The target was a DUF1659 domain-containing protein from Lactobacillaceae: MKKTWIKANATYTMVGAGHEKGLRRNFTNVVEDVSDEQLTKFGAVLADLSGDSFEKVVVNNATIIAE

The starting binder was a 126-residue nanobody: EVQLVESGGGLVQAGDSLRLSCTASGRISSDSFMAWFRQAPGKEREFVSVILLGFSAADYADSVRGRFSISADSAKNTVYLQMNSLKPEDTAVYYCAVERDPDSTRLRYPSDYKHWGQGTQVTVSS

Predicted complex (target, then binder):
């Protein structure tokens, strides 16, 4: 069994006036070893720039498992 | 100590493109934010764009979204600002900056940045 990481993205959910149900913003080319601190910090920056609140971030990783 | 040097400014016509570079001469953590600001005569320094180096995630002020693109080349310790579809209101001195404190979250404000370059002039004629 051989695992090979391919890629990741991070999807932020922002909530605020005009976005009460959540606005999703997707960021590609996330590194494999991205830290919780980096993710949280960027979410806070997005919130500051838009005036919305950062609700959550979901990181999706793609990994191949092959023989 | 980090020193920042901007380059690539100049005089162009409306609709043209320019690419600014900011090279750091020192160690910058891969989880640091770097940003571009600009200052037109008689105005305060204005946020343009920010990038998280190790993650390459970026965001922009609304006035430049869709026209400007920030990127980084970690191997060269360099951050770029590609400016397309330039307008006369983009005329300003453009500054590159590195965040003051890793815990800072209000990175649209100049006070949250520790190191600044000397700036490069961009002039867009109509």
């Amino acid at each position: 069994m051989k695992k090979t990481w391919i890629k990741a993205n991070a999807t932020y959910t922002m909530v605020g006036a005009g976005h009460e149900k959540g606005l999703r913003r997707n960021f590609t080319n996330v590194v494999e070893d991205v830290s919780d601190e980096q993710l949280t910090k960027f979410g806070a920056v997005l919130a500051d720039l838009s005036g919305d609140s950062f609700e959550k971030v979901v990181v999706n990783n793609a990994t191949i498992i092959a023989e | 100590e980090v020193q920042l040097v901007e380059s690539g400014g100049g005089l162009v016509q409306a609709g043209d493109s320019l690419r600014l570079s900011c090279t750091a001469s020192g160690r910058i953590s891969s989880d640091s934010f770097m940003a571009w600001f600009r200052q037109a005569p008689g105005k305060e320094r204005e946020f343009v764009s920010v990038i998280l180096l190790g993650f390459s995630a970026a965001d922009y002020a609304d006035s430049v979204r869709g026209r400007f693109s920030i990127s980084a080349d970690s191997a060269k310790n360099t951050v770029y600002l590609q400016m397309n579809s330039l307008k006369p209101e983009d005329t300003a001195v453009y500054y590159c900056a590195v965040e003051r404190d890793p815990d800072s979250t209000r990175l649209r404000y100049p006070s949250d940045y520790k190191h600044w370059g000397q700036g490069t002039q961009v002039t867009v004629s109509s």

The site centred on a target helix, where Leu39, Phe42, Val45, Leu46 and Leu49 offered a hydrophobic surface bordered by Gln38, Lys41 and Asp48. Neighbouring strands and loops added Tyr12, Arg25, Phe27, Val30 and Val34. The nanobody's CDR2 covered Phe42 and its surroundings, while CDR3 followed the helix from Lys41 to Asp48.

Residues are numbered sequentially along each chain, not by an antibody scheme. All structures and effects were computed, and none was measured experimentally. Each mutant was compared with the parent sequence, meaning the best design at that point.

## Phenylalanine 55 to methionine

With phenylalanine 55 changed to methionine in CDR2, predicted binding went up. The ring had rested against the target's Ala10, Val30, Val34, Leu39 and Phe42. Methionine gave up Ala10, kept the others and reached Tyr12 and Gln38, suggesting that a flexible chain fitted this irregular hydrophobic patch better than a rigid ring. Elsewhere, binder Thr105 picked up target Val45, and binder Asp31 stopped packing against Gln38. Met55 was carried forward.

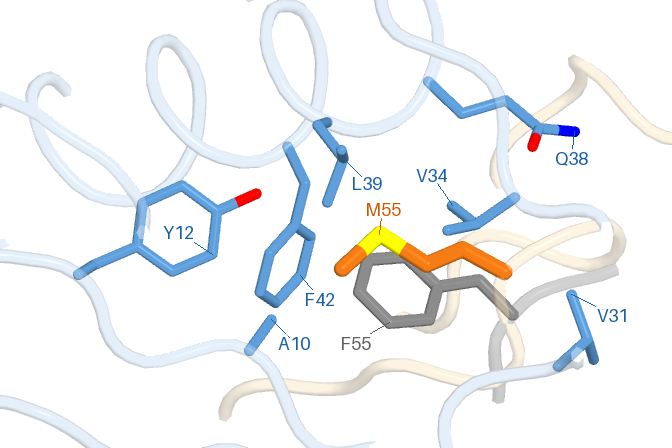
Phenylalanine 55 to methionine, with the old side chain in gray, the new one in orange and target residues, including Tyr12, Leu39 and Phe42, in blue. Here and below, any dashes link polar atoms that lie close in one sampled model; the text follows the consensus of the predictions, so the two can differ.

## Alanine 57 to valine

After substitution of alanine 57 to valine in CDR2, the target was predicted to be bound less well than by the parent sequence. Alanine had touched target Phe42, and valine added Phe27, but the binder's Met55 lost its own contact with Phe42. The branched side chain may have gained its contact at a neighbour's expense. Alanine stayed.

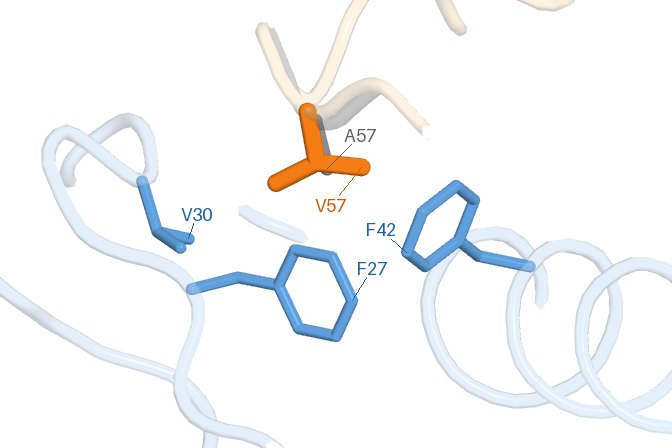
Alanine 57 to valine, beside target Phe27, Val30 and Phe42.

## Aspartate 31 to asparagine and methionine 55 to phenylalanine

Modelled on the target, the mutant combining aspartate 31 to asparagine in CDR1 with methionine 55 to phenylalanine appeared to be a weaker binder. Asn31 kept a backbone hydrogen bond to target Lys41 but lost the hydrogen bond to Gln38. The restored phenylalanine lacked methionine's contacts with Tyr12 and Gln38, and binder Thr105 came away from Val45. Undoing the earlier gain probably contributed, though the asparagine's share could not be separated out. Neither substitution was kept.

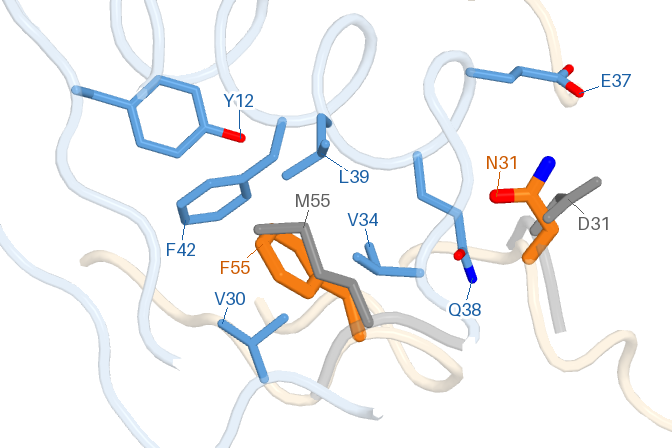
Aspartate 31 to asparagine and methionine 55 to phenylalanine, with target residues including Tyr12, Gln38 and Phe42.

## Alanine 58 to glycine and arginine 106 to histidine

The binder carrying alanine 58 to glycine and arginine 106 to histidine was predicted to outbind the parent sequence. In CDR3, arginine had lain against target Asp48 without forming a salt bridge, whereas histidine both packed there and made a hydrogen bond. In CDR2, residue 58 only grazed target Phe27 and Phe42 before and after. Binder Thr105 lost its contact with Val45.

The shorter histidine may have placed its donor better, and glycine may have relaxed the backbone, but neither was tested alone. Both were carried forward.

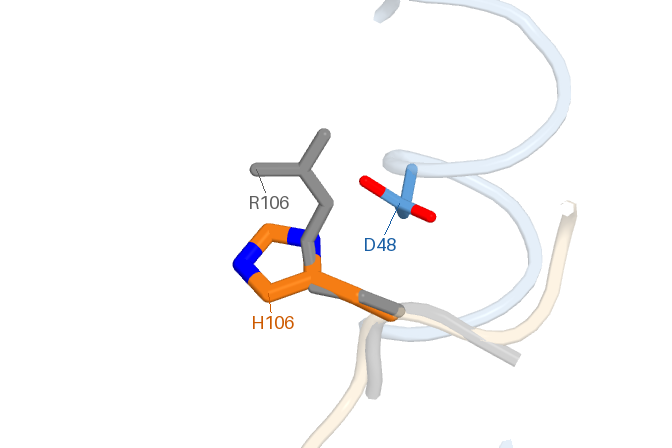
Arginine 106 to histidine, next to target Asp48.

## Alanine 57 to serine

When alanine 57 was changed to serine, computed binding remained about the same. The small hydroxyl-bearing side chain only skimmed target Phe27 and Phe42, giving up alanine's packing on the latter. Binder Asp31 traded its existing hydrogen bonds for new ones to target Ser35 and a backbone bond to Gln38, while binder Phe33 lost Val45. These gains and losses may have cancelled, and the parent sequence was retained.

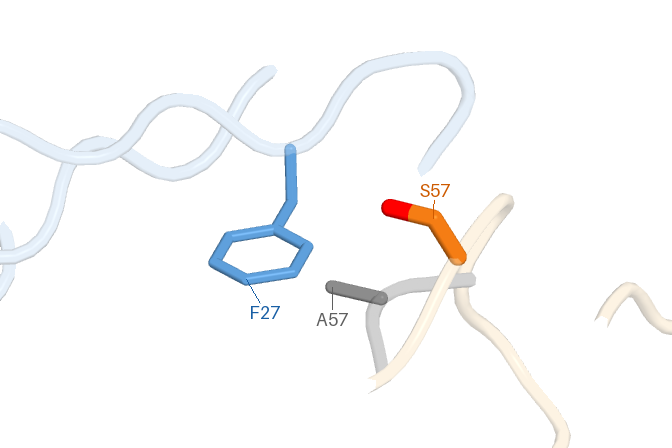
Alanine 57 to serine near target Phe27, with the old binder superimposed on the new pose.

## Aspartate 31 to serine

With aspartate 31 changed to serine, predicted binding went down. Like asparagine, serine held the backbone hydrogen bond to target Lys41 and lost the bond to Gln38, so the carboxylate seemed the better partner for that amide. The salt bridge from binder Glu99 to Lys41 also disappeared, as did the hydrogen bond from binder Arg108 to the Leu49 backbone. Asp31 stayed.

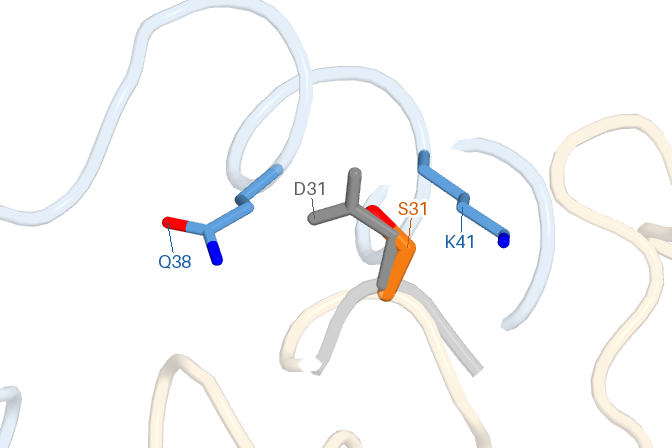
Aspartate 31 to serine, with target Gln38 and Lys41.

## Leucine 107 to tyrosine

Following substitution of leucine 107 to tyrosine in CDR3, the target was expected to be held more weakly than by the parent sequence. Leucine had packed against target Val45. Tyrosine kept that contact and added Ala44 and a backbone hydrogen bond to Asp48, while binder His106 stopped packing against Asp48. The large polar ring may have fitted poorly against the helix despite its extra contacts, and it was not kept.

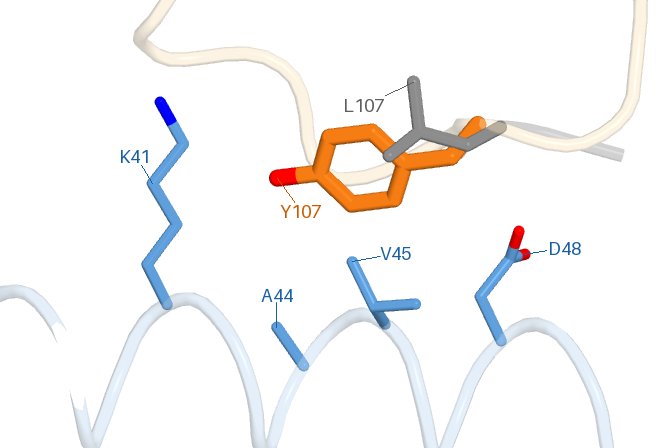
Leucine 107 to tyrosine, alongside target Lys41, Ala44, Val45 and Asp48.

## Glycine 58 to glutamine

In the modelled complex, the glycine 58 to glutamine mutant looked a much weaker binder. Both residues only brushed target Phe27 and Phe42, so the contacts did not explain the drop. A long side chain here may have disturbed the shape of CDR2. Glycine was retained.

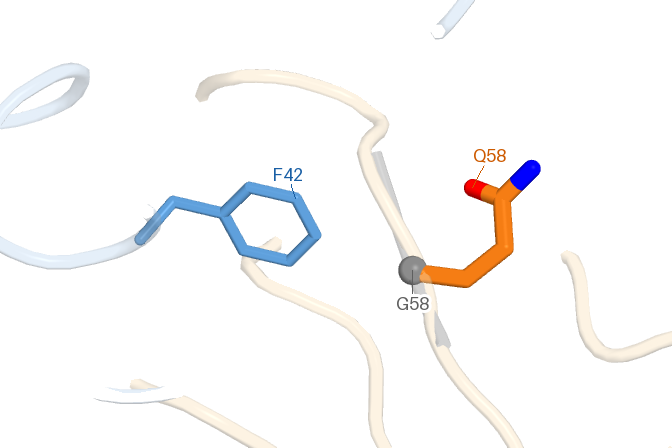
Glycine 58 to glutamine, near target Phe42.

## Glycine 54 to glutamate

The binder with glycine 54 changed to glutamate fell far short of the parent sequence in predicted binding. This CDR2 glycine had made only glancing contact with target Val31 and Gln38. The mutant could not be placed reliably on the target, leaving no new contacts to interpret. Bulk, charge or lost backbone freedom could each have been responsible, and the substitution was dropped.

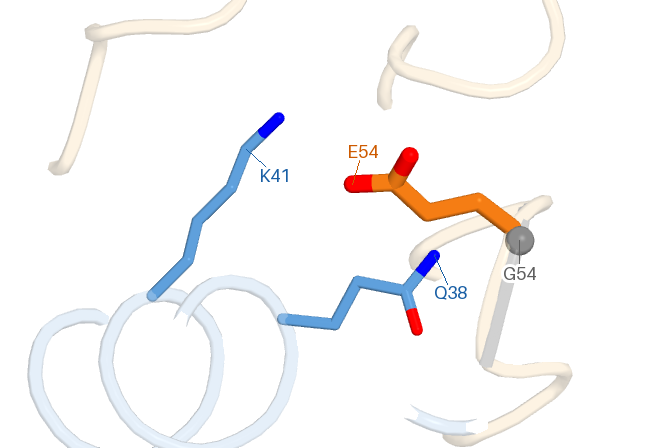
Glycine 54 to glutamate, with target Gln38 and Lys41.

## Glycine 54 to alanine

When glycine 54 was changed to alanine, the modelled association weakened. Alanine packed against target Gln38, which glycine had hardly reached, yet this brought no net benefit. Since even a methyl group was unfavorable, charge was probably not the whole problem with glutamate. The loop may have needed glycine's small size or its unusual backbone angles, and Gly54 stayed.

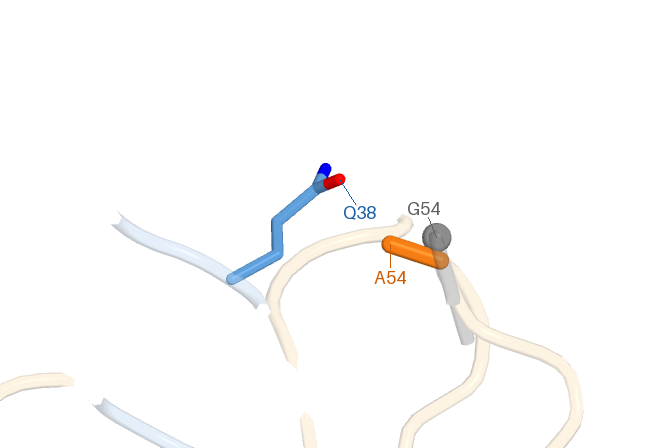
Glycine 54 to alanine, beside target Gln38.

## Histidine 106 to aspartate and leucine 107 to isoleucine

With histidine 106 to aspartate and leucine 107 to isoleucine together, predicted binding fell. Histidine's hydrogen bond and packing with target Asp48 vanished, and aspartate found no lasting contact. Isoleucine kept target Val45 and added Leu49, while binder Arg108 exchanged its bond to the Leu49 backbone for a salt bridge with Asp48. Repulsion between the two aspartates was a plausible cause, although the paired substitutions left that unproven. Neither was kept.

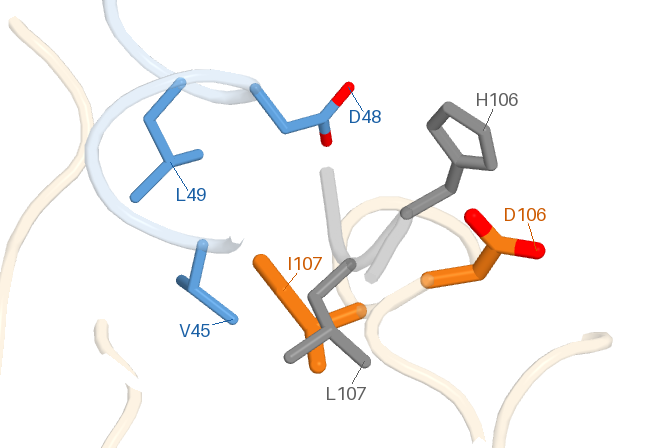
Histidine 106 to aspartate and leucine 107 to isoleucine, with target Val45, Asp48 and Leu49.

## Leucine 107 to valine

After substitution of leucine 107 to valine, the target was predicted to be bound about as well as by the parent sequence. Valine touched target Leu49 as well as Val45, and binder His106 lost its packing against Asp48. That loss had also accompanied tyrosine, so it was unlikely to explain the tyrosine result alone. Tolerance of valine also hinted that aspartate, more than isoleucine, had hurt the preceding mutant. Leucine remained.

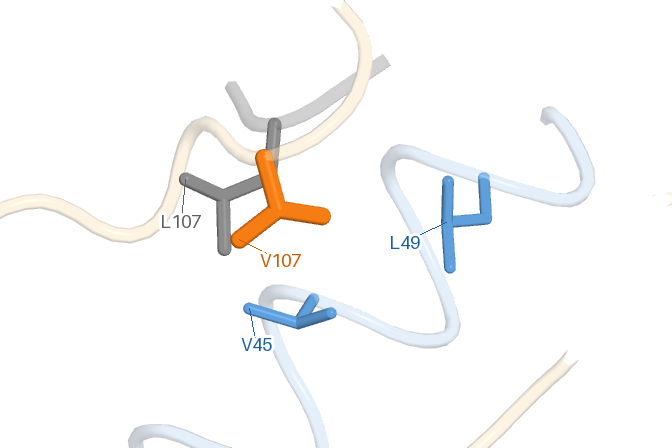
Leucine 107 to valine, against target Val45 and Leu49.

## Valine 50 to leucine

Modelled with the target, the valine 50 to leucine mutant appeared to be a stronger binder. In CDR2, valine had scarcely reached target Leu49, whereas leucine packed against both Val45 and Leu49. The extra carbon probably closed a gap over the hydrophobic face of the helix, and no other contact was lost. Leu50 was carried forward.

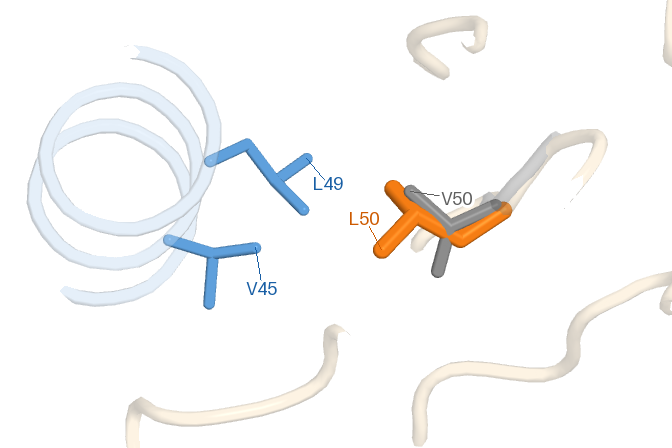
Valine 50 to leucine, against target Val45 and Leu49.

## Serine 56 to proline

The binder with serine 56 changed to proline surpassed the parent sequence in predicted binding. Serine had lightly touched target Asn29 and Val31, and proline added only a similarly faint contact with Thr28. Binder Asp59 gained packing against Leu49, while Met55 lost Val34. With so little direct contact, the benefit may have come from proline restraining CDR2 in a suitable conformation. Pro56 was carried forward.

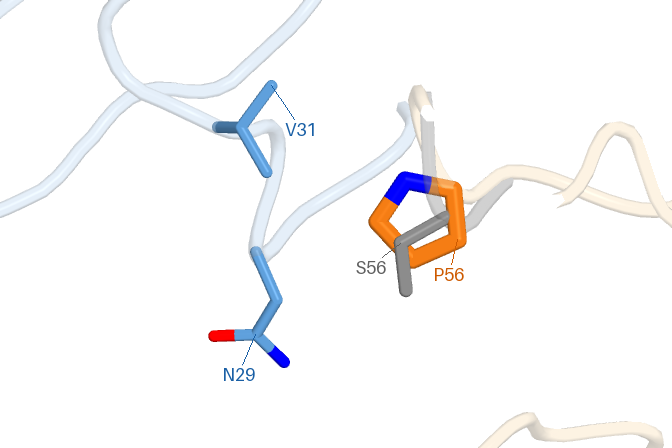
Serine 56 to proline, near target Asn29 and Val31.

## Leucine 52 to valine

When leucine 52 was changed to valine in CDR2, computed binding weakened sharply. Leucine had rested on target Gln38 and Phe42 in the middle of the site, and the mutant gave no trustworthy bound arrangement. Valine was perhaps too short to reach the helix, as it had seemed to be at position 50. Leu52 stayed.

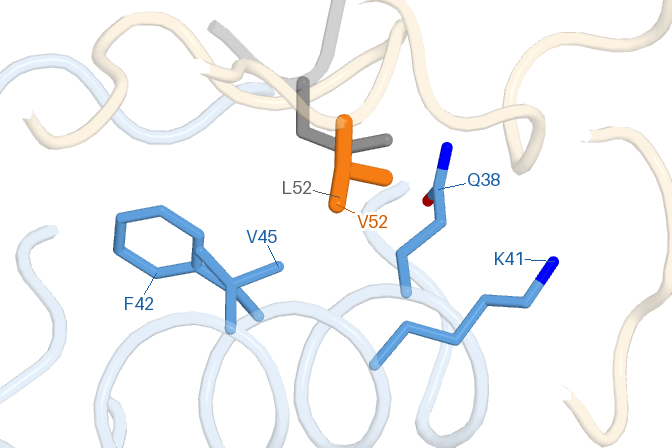
Leucine 52 to valine, with target Gln38, Lys41, Phe42 and Val45.

## Threonine 105 to tyrosine

With threonine 105 changed to tyrosine in CDR3, predicted binding stayed about where it was. Both side chains packed against target Ala44 alone, so the ring apparently found no additional surface to use. Threonine was retained.

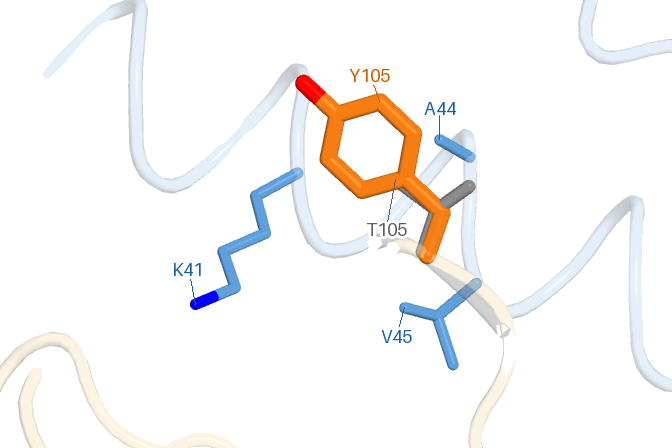
Threonine 105 to tyrosine, beside target Lys41, Ala44 and Val45.

## The resulting design and what the target favored

The best design combined valine 50 to leucine, phenylalanine 55 to methionine, serine 56 to proline, alanine 58 to glycine and arginine 106 to histidine. It was predicted to bind far better than the starting nanobody, and its interface was modelled with confidence.

Its sequence was: EVQLVESGGGLVQAGDSLRLSCTASGRISSDSFMAWFRQAPGKEREFVSLILLGMPAGDYADSVRGRFSISADSAKNTVYLQMNSLKPEDTAVYYCAVERDPDSTHLRYPSDYKHWGQGTQVTVSS

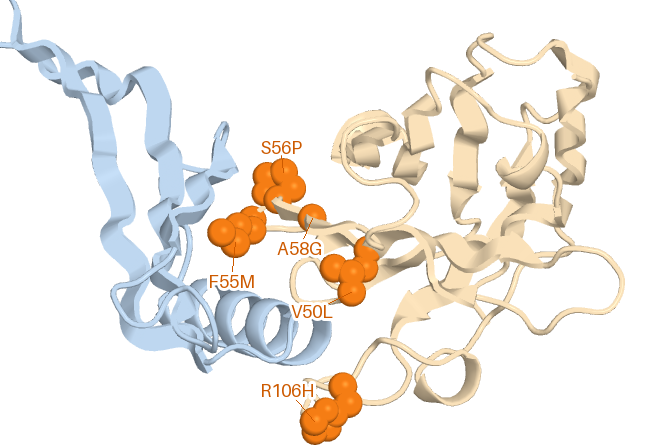
The whole final complex, with the target in pale blue, the binder in pale orange and side chains that differ from the start as orange spheres.

The predictions favored a hydrophobic centre with enough reach to cover the target helix. Binder Leu52 lay on Phe42, Leu50 spanned Val45 and Leu49, and the flexible Met55 fitted among Tyr12, Val30, Leu39 and Phe42 while its backbone hydrogen-bonded to that of Val31. The binder's Phe33, Phe47 and an aliphatic residue at 107 completed this surface. Around it, CDR2 did best with glycine at 54, proline at 56 and small residues at 57 and 58.

At the polar rim, the models favored binder Asp31 for target Gln38 and a hydrogen-bonding His106 for Asp48, although histidine's gain came jointly with Gly58. Binder Asp59 and Glu99 formed salt bridges with Arg25 and Lys41, and Arg108 bonded to the helix backbone, but these positions were never varied.

The changes to avoid, by these predictions, were shortening Leu52, adding a side chain at 54, replacing Asp31, introducing bulk at 57, 58 or 107, and probably placing an acid opposite target Asp48. Extra contacts alone were a poor guide, since several mutants gained them and were still predicted to bind less well.